Fitting a minibinder to pyridoxamine 5'-phosphate oxidase

A loop tyrosine, offering both an aromatic ring and a hydroxyl, stands beside a helix at this site on pyridoxamine 5'-phosphate oxidase from Haloarculaceae. All structures and effects described here are computed predictions, untested by experiment.

Target sequence: MKPLSDDVIATVLERNGVGVLAINGDNAPYQVPMCFGYVPDEDLFVLQMTGGETSDKKRHLQENQRVSVTVYEETEPGQRWRSVVVRGVLSECSYQDAERGFAALANNSQSVPNPISWADSPERTELTPYQLDITERGGREFDLR

Starting binder: SPSVRYAEAPNGRTLEIRFESPGLRRARVRVGDDELRVLVLPIAPGLLQVTITYGEDSYVYFVDIDPDDTLDEQVELLIEVLAKFVEEVLDAQ

Modelled complex:
Amino acid sequence: MKPLSDDVIATVLERNGVGVLAINGDNAPYQVPMCFGYVPDEDLFVLQMTGGETSDKKRHLQENQRVSVTVYEETEPGQRWRSVVVRGVLSECSYQDAERGFAALANNSQSVPNPISWADSPERTELTPYQLDITERGGREFDLR
Amino acid sequence: SPSVRYAEAPNGRTLEIRFESPGLRRARVRVGDDELRVLVLPIAPGLLQVTITYGEDSYVYFVDIDPDDTLDEQVELLIEVLAKFVEEVLDAQ
Repeated sequence: MKPLSDDVIATVLERNGVGVLAINGDNAPYQVPMCFGYVPDEDLFVLQMTGGETSDKKRHLQENQRVSVTVYEETEPGQRWRSVVVRGVLSECSYQDAERGFAALANNSQSVPNPISWADSPERTELTPYQLDITERGGREFDLR
Repeated sequence: SPSVRYAEAPNGRTLEIRFESPGLRRARVRVGDDELRVLVLPIAPGLLQVTITYGEDSYVYFVDIDPDDTLDEQVELLIEVLAKFVEEVLDAQ
């Protein structure tokens, strides 16, 4: 496996709209597939989550805001795969302050026909926008050639 | 240049809708002296989230769509949501 450059990591994040979000849980990690938006020139990473004030996801995030997101792609079918892991601090934001990120998320949702959370149906009135402040990033490539 | 669409809201107000992205994802809407920013997120099959920003507040609406709806049909549904926002928020103060 080869390490990815920061430019390739940004490319993988920009063109993929789904990742696995990992949150610290009580006994084991809590993990869920999520749609996200990424804007490379601002390093802006956004997502939104369902759940009200009593949500287990929101409770875990209130206790520890450090999270990771894994993105995986088959870059060249049958021959080359890439994975990216980003780590950082997930905090609530506003749609106004991170508008370019949510526009990117919306564009990704059009390209990925089953968007925002594969684990949950969205609550119609309880979506919360978040921004990930990326503090660590890494990527790997596997190529059979 | 961006495409512009005009529509009538209740009470005869004119909505001037400027689409800022292909595929009905971002728009700016003018209603008299008021300006709205609109973001459309397809969040599940047959379900759109429409987020309307007016000043410092955001208002979230959910719109059921037929998965076979064309872009033009989705624009008509967006216009219905905007008209509802005008009546319920702008006109109601």

The binder has 93 residues, so higher numbers belong to the target, and lower ones are the binder's unless stated. Each variant is made from, and compared with, the current lead, initially the starting binder.

1. What does L47W do on strand 5, where leucine only grazes the target's P122 and R124? Predicted affinity holds steady, and the swap is dropped. Tryptophan rests on P122, but Q49 leaves L127 and S58 loses its hydrogen bond to Q96, possibly cancelling any gain.

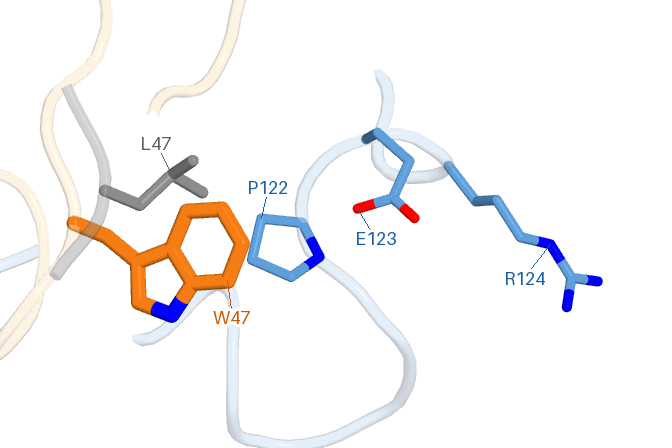
L47W, with the old side chain gray, the new one orange, and target residues P122, E123 and R124 blue. Dashes in these pictures mark polar contacts in a single prediction; only those that persist from model to model count as bonds in the text.

2. Loop residue P45 lies at the fringe of the target's P113; how does P45F fare? It is expected to make little difference, so proline stays. The new ring finds no lasting partner on the target.

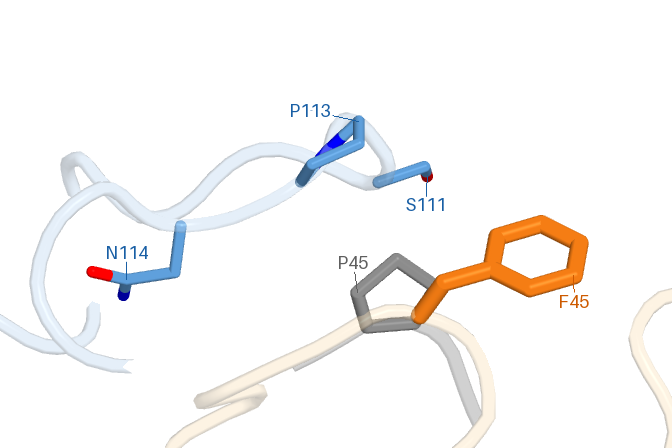
P45F with target residues S111, P113 and N114.

3. What follows from L41R, on strand 4, where leucine lies against the target helix at L105 and A106? Predicted affinity decreases sharply, and the binder cannot be placed reliably. A long, charged side chain probably suits this nonpolar patch poorly.

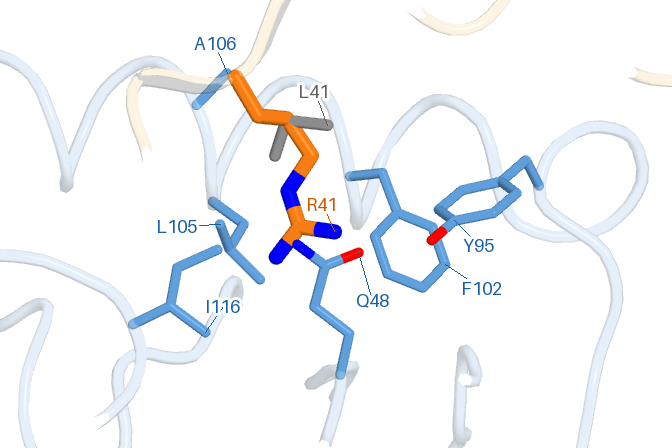
L41R with target residues F102, L105 and A106.

4. Loop residue R25 touches A106 and Q110 and hydrogen-bonds to the A106 backbone; does R25K matter? Hardly, as predicted affinity stays level, and arginine remains. Lysine leans on N107 instead, suggesting that the original contacts are replaceable.

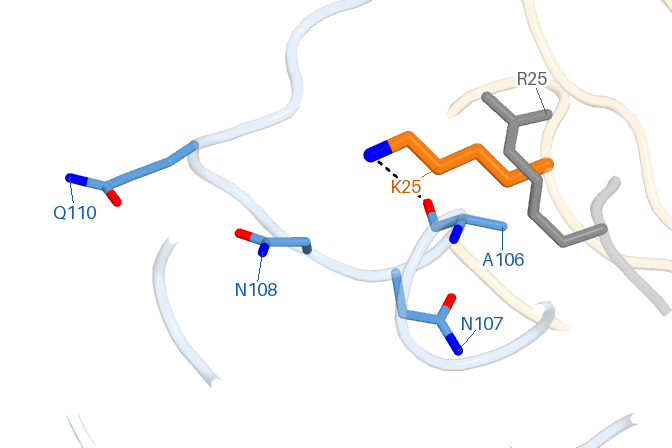
R25K with target residues A106, N107 and Q110.

5. On strand 4, L39 meets the target's F102 and A103; what does L39E bring? The swap is expected to hurt badly, and no dependable binding arrangement emerges. Burying a carboxylate against a ring and a methyl group likely costs it water without supplying a polar partner.

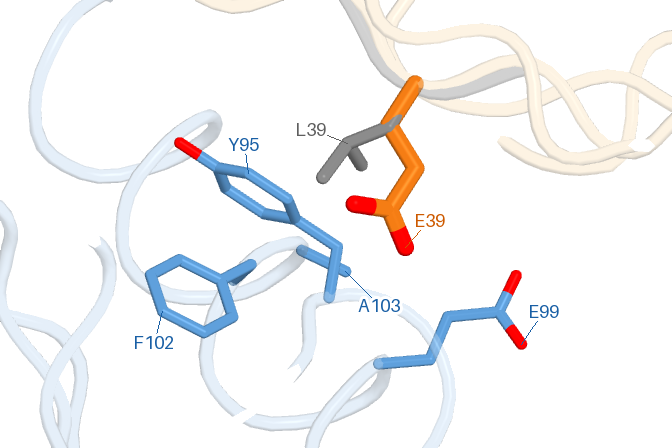
L39E with target residues E99, F102 and A103.

6. How about S58L, replacing a strand 6 serine that hydrogen-bonds to Q96? Predicted affinity decreases, with the binder's position left uncertain. Leucine lacks the hydroxyl and may be too bulky here.

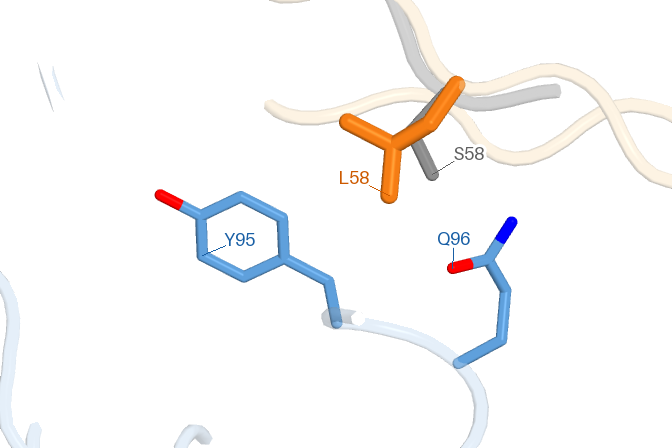
S58L with target residues Y95 and Q96.

7. What if L39I reshapes the side chain facing F102 and A103? Predicted affinity increases, and this variant becomes the current lead. Isoleucine keeps both contacts, while the binder's V60 now reaches Y95. Branching nearer the backbone suits strands and may seat the sheet better.

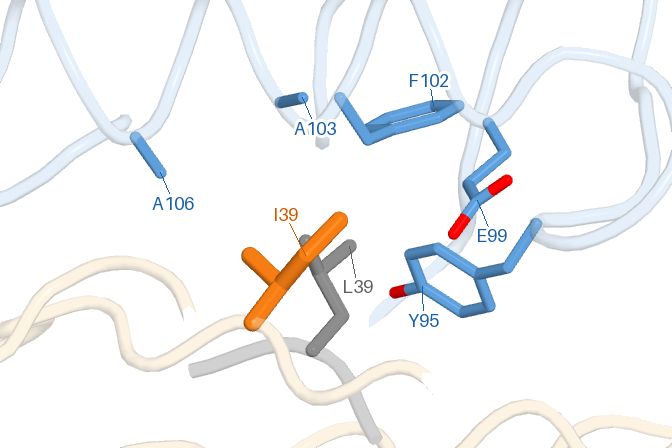
L39I with target residues Y95, F102 and A103.

8. In the current lead, S58 touches Y95 and hydrogen-bonds to Q96, including its backbone; what does S58Y do? A large decrease in affinity is predicted, with no trustworthy placement. Tyrosine has a hydroxyl but holds it much farther out, so, as with leucine, crowding is a plausible cause.

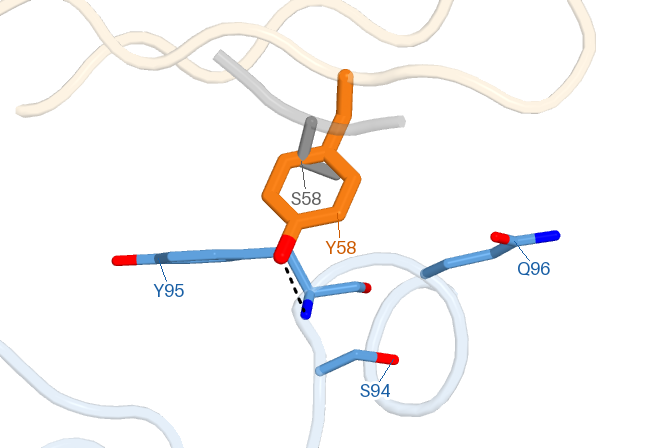
S58Y with target residues S94, Y95 and Q96.

9. L41 covers L105 and A106, while F62 on strand 6 lies against R124 and L127; what comes of L41W with F62W? Together they are expected to hurt greatly. The modelled complex is too uncertain to read. The larger rings may not fit, though neither can be blamed alone.

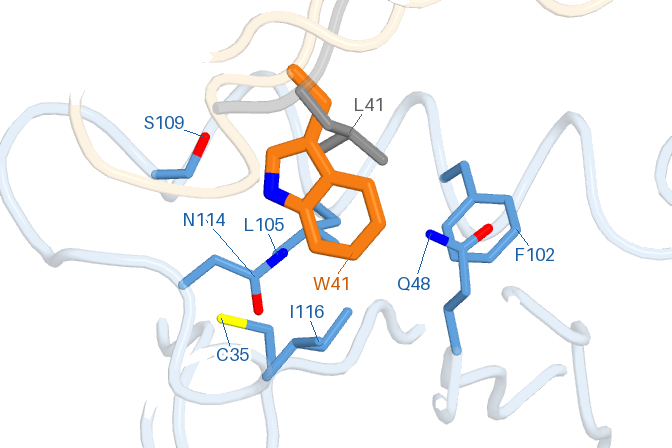
L41W with target residues F102, L105 and I116.

10. What happens when I39M, at the F102 and A103 contact, accompanies S58L, beside Y95 and Q96? Predicted affinity decreases steeply, and the binder finds no convincing position. S58L was already unfavorable alone, so methionine's share is unclear.

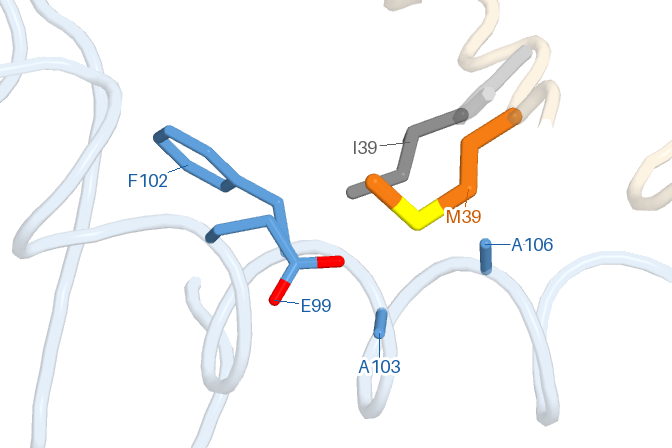
I39M with target residues E99, F102 and A103.

11. Does I39V, removing one carbon from the side chain against F102 and A103, change things? It is expected to hurt, so isoleucine stays. Valine keeps only A103, while Q49 loses L127 and T53 loses Q96. In this setting, it seems too short to reach F102.

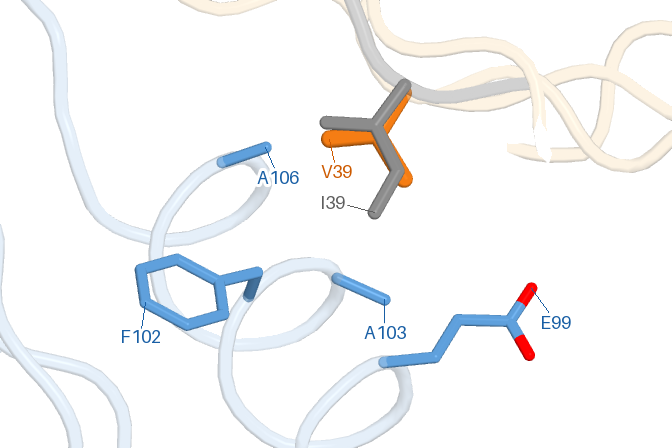
I39V with target residues F102, A103 and A106.

12. P22 skims Q110, and R25 now touches A106 and Q110 and hydrogen-bonds to S109; how do the loop swaps P22Q and R25I fare? Predicted affinity decreases. Glutamine makes no stable contact, isoleucine meets A106, N107 and Q110, and Q49 leaves L127. Losing proline's rigidity or arginine's polar tip could be responsible.

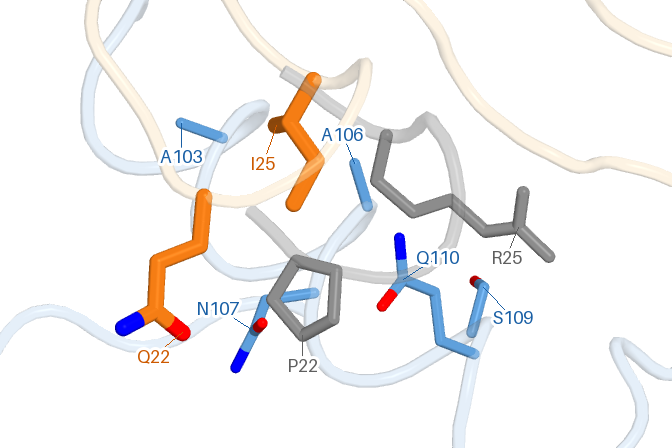
R25I and P22Q with target residues A106, N107, S109 and Q110.

13. What does reversing a charge with E56R do, where the binder's loop backbone hydrogen-bonds to Q96? Predicted affinity is essentially unchanged, and glutamate stays. Arginine makes the same backbone bond, which probably explains the tolerance.

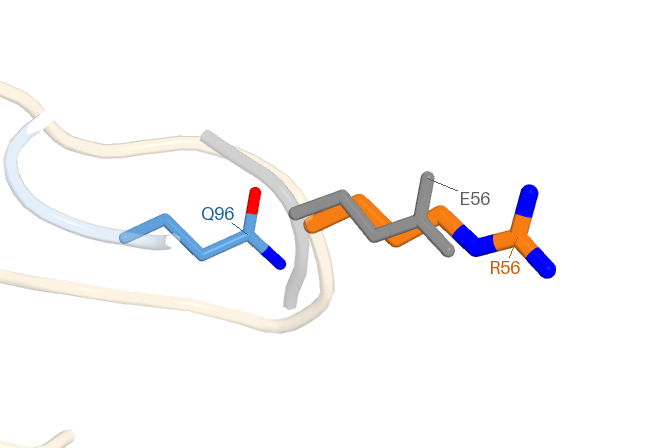
E56R with target residue Q96.

14. Loop residue S21 brushes N107 and Q110, and T51 on strand 5 rests on Y95; what results from S21N with T51I? Predicted affinity increases greatly, and both swaps join the current lead. Asparagine hydrogen-bonds to N107, and isoleucine spans Y95 and F102. I39 adds contact with E99, L41 with F102 and S58 with Q96, although Q49 loses L127 and T53 loses Q96. Fuller cover of the aromatic rings and the new hydrogen bond may both contribute, but their effects cannot be separated.

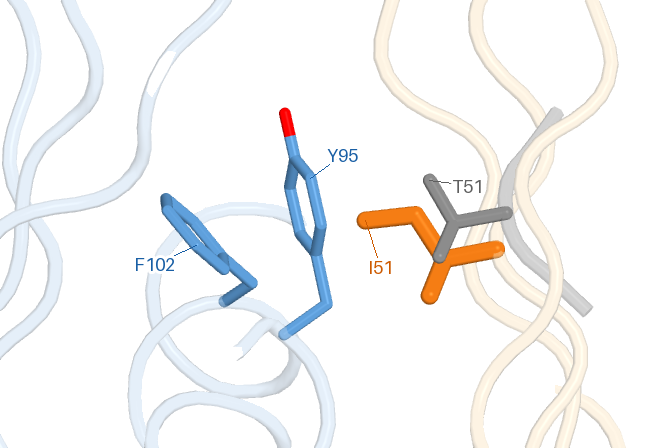
T51I with target residues Y95 and F102.

15. On strand 3, R26 stretches along A103, A106 and N107; what about R26V? It is expected to be roughly neutral and is not kept. Valine touches only A103; L41 loses F102 and S58 loses Y95. New links from T53 and S58 to Q96 may compensate.

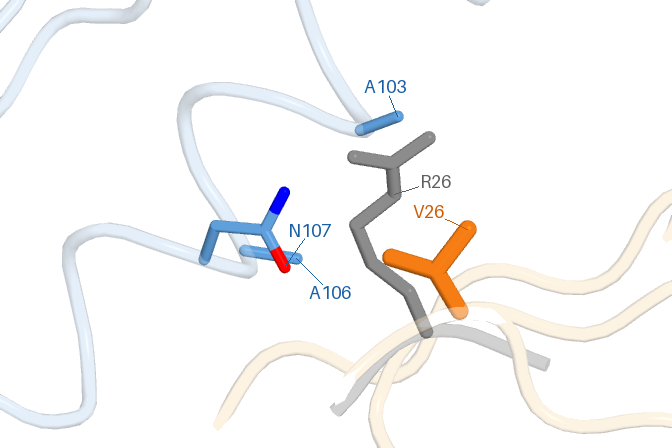
R26V with target residues A103, A106 and N107.

16. With R25 against A106, and A44 on strand 4 against P122, how does R25M plus A44M turn out? The pair is expected to hurt. Both methionines keep those partners and T53 regains Q96, but R26 slips from N107, L41 from F102, and S58 loses its packing against Q96. One or both swaps may shift the binder unfavorably.

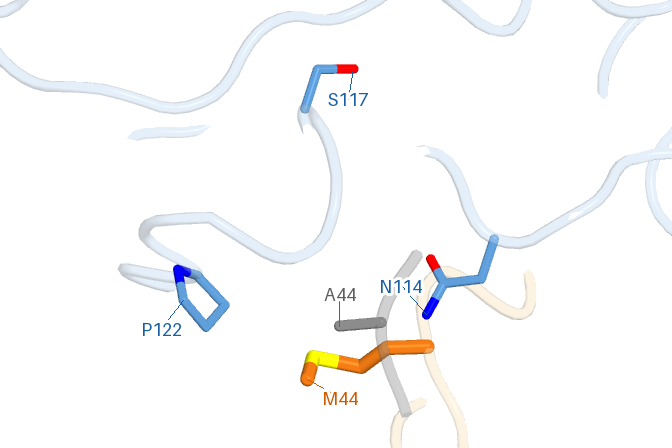
A44M with target residues N114, S117 and P122.

17. What does A44T alone do at that P122 contact? Predicted affinity scarcely moves, so alanine remains. Threonine only grazes A119, I43 gains L127, and S58 loses its bond to the Q96 backbone, perhaps an even trade.

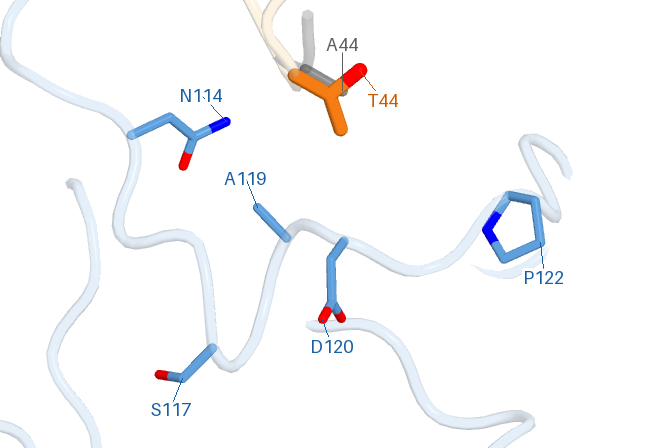
A44T with target residues A119, D120 and P122.

18. I39 now touches E99, F102 and A103, and A44 touches P122; what follows from I39V with A44T? Little change in affinity is predicted, and the current lead stands. Threonine meets P122, and valine reaches both F102 and A103. Nearby I51 may make the shorter side chain more tolerable than before, though this variant does not isolate that.

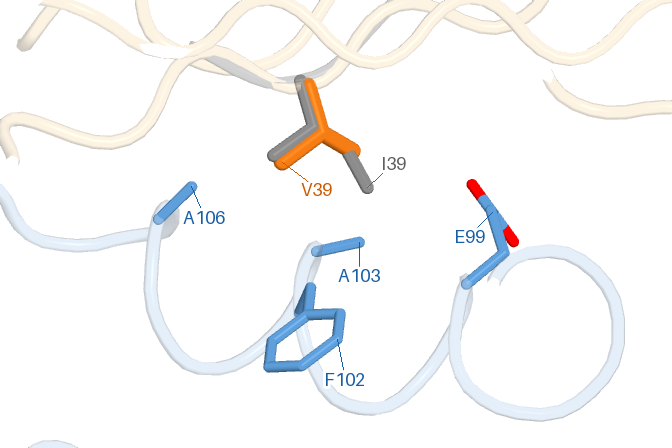
I39V with target residues E99, F102 and A103.

The best design overall carries S21N, L39I and T51I. It is predicted to bind far better than the start, with a confidently modelled interface.

Final binder: SPSVRYAEAPNGRTLEIRFENPGLRRARVRVGDDELRVIVLPIAPGLLQVIITYGEDSYVYFVDIDPDDTLDEQVELLIEVLAKFVEEVLDAQ

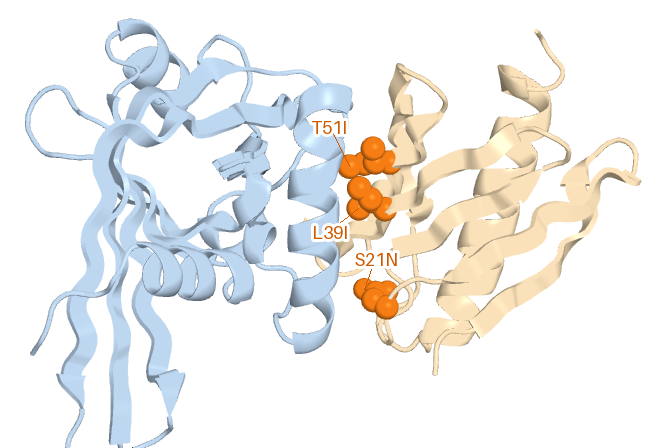
The final complex, with the target pale blue, the binder pale orange, and the side chains from S21N, L39I and T51I as orange spheres.

The predictions favor a core of medium-sized nonpolar side chains, I39, L41 and I51, over the target's Y95, F102, A103, L105 and A106, with a small serine at binder position 58 beside Q96. V60 and F62 extend the packing, the first onto Y95 and the second onto R124 and L127. Around this core, the favored design hydrogen-bonds through N21 to N107 and through Q49 to the target's Q48 and Y95, and forms salt bridges from R37 to E99 and D64 to R124, although none of these polar residues is varied alone.

Binder positions 26, 45, 47 and 56 tolerate the swaps tried without predicted gain. The predictions argue against charge at 39 or 41, bulk at 58, and tryptophan at 41 and 62 together.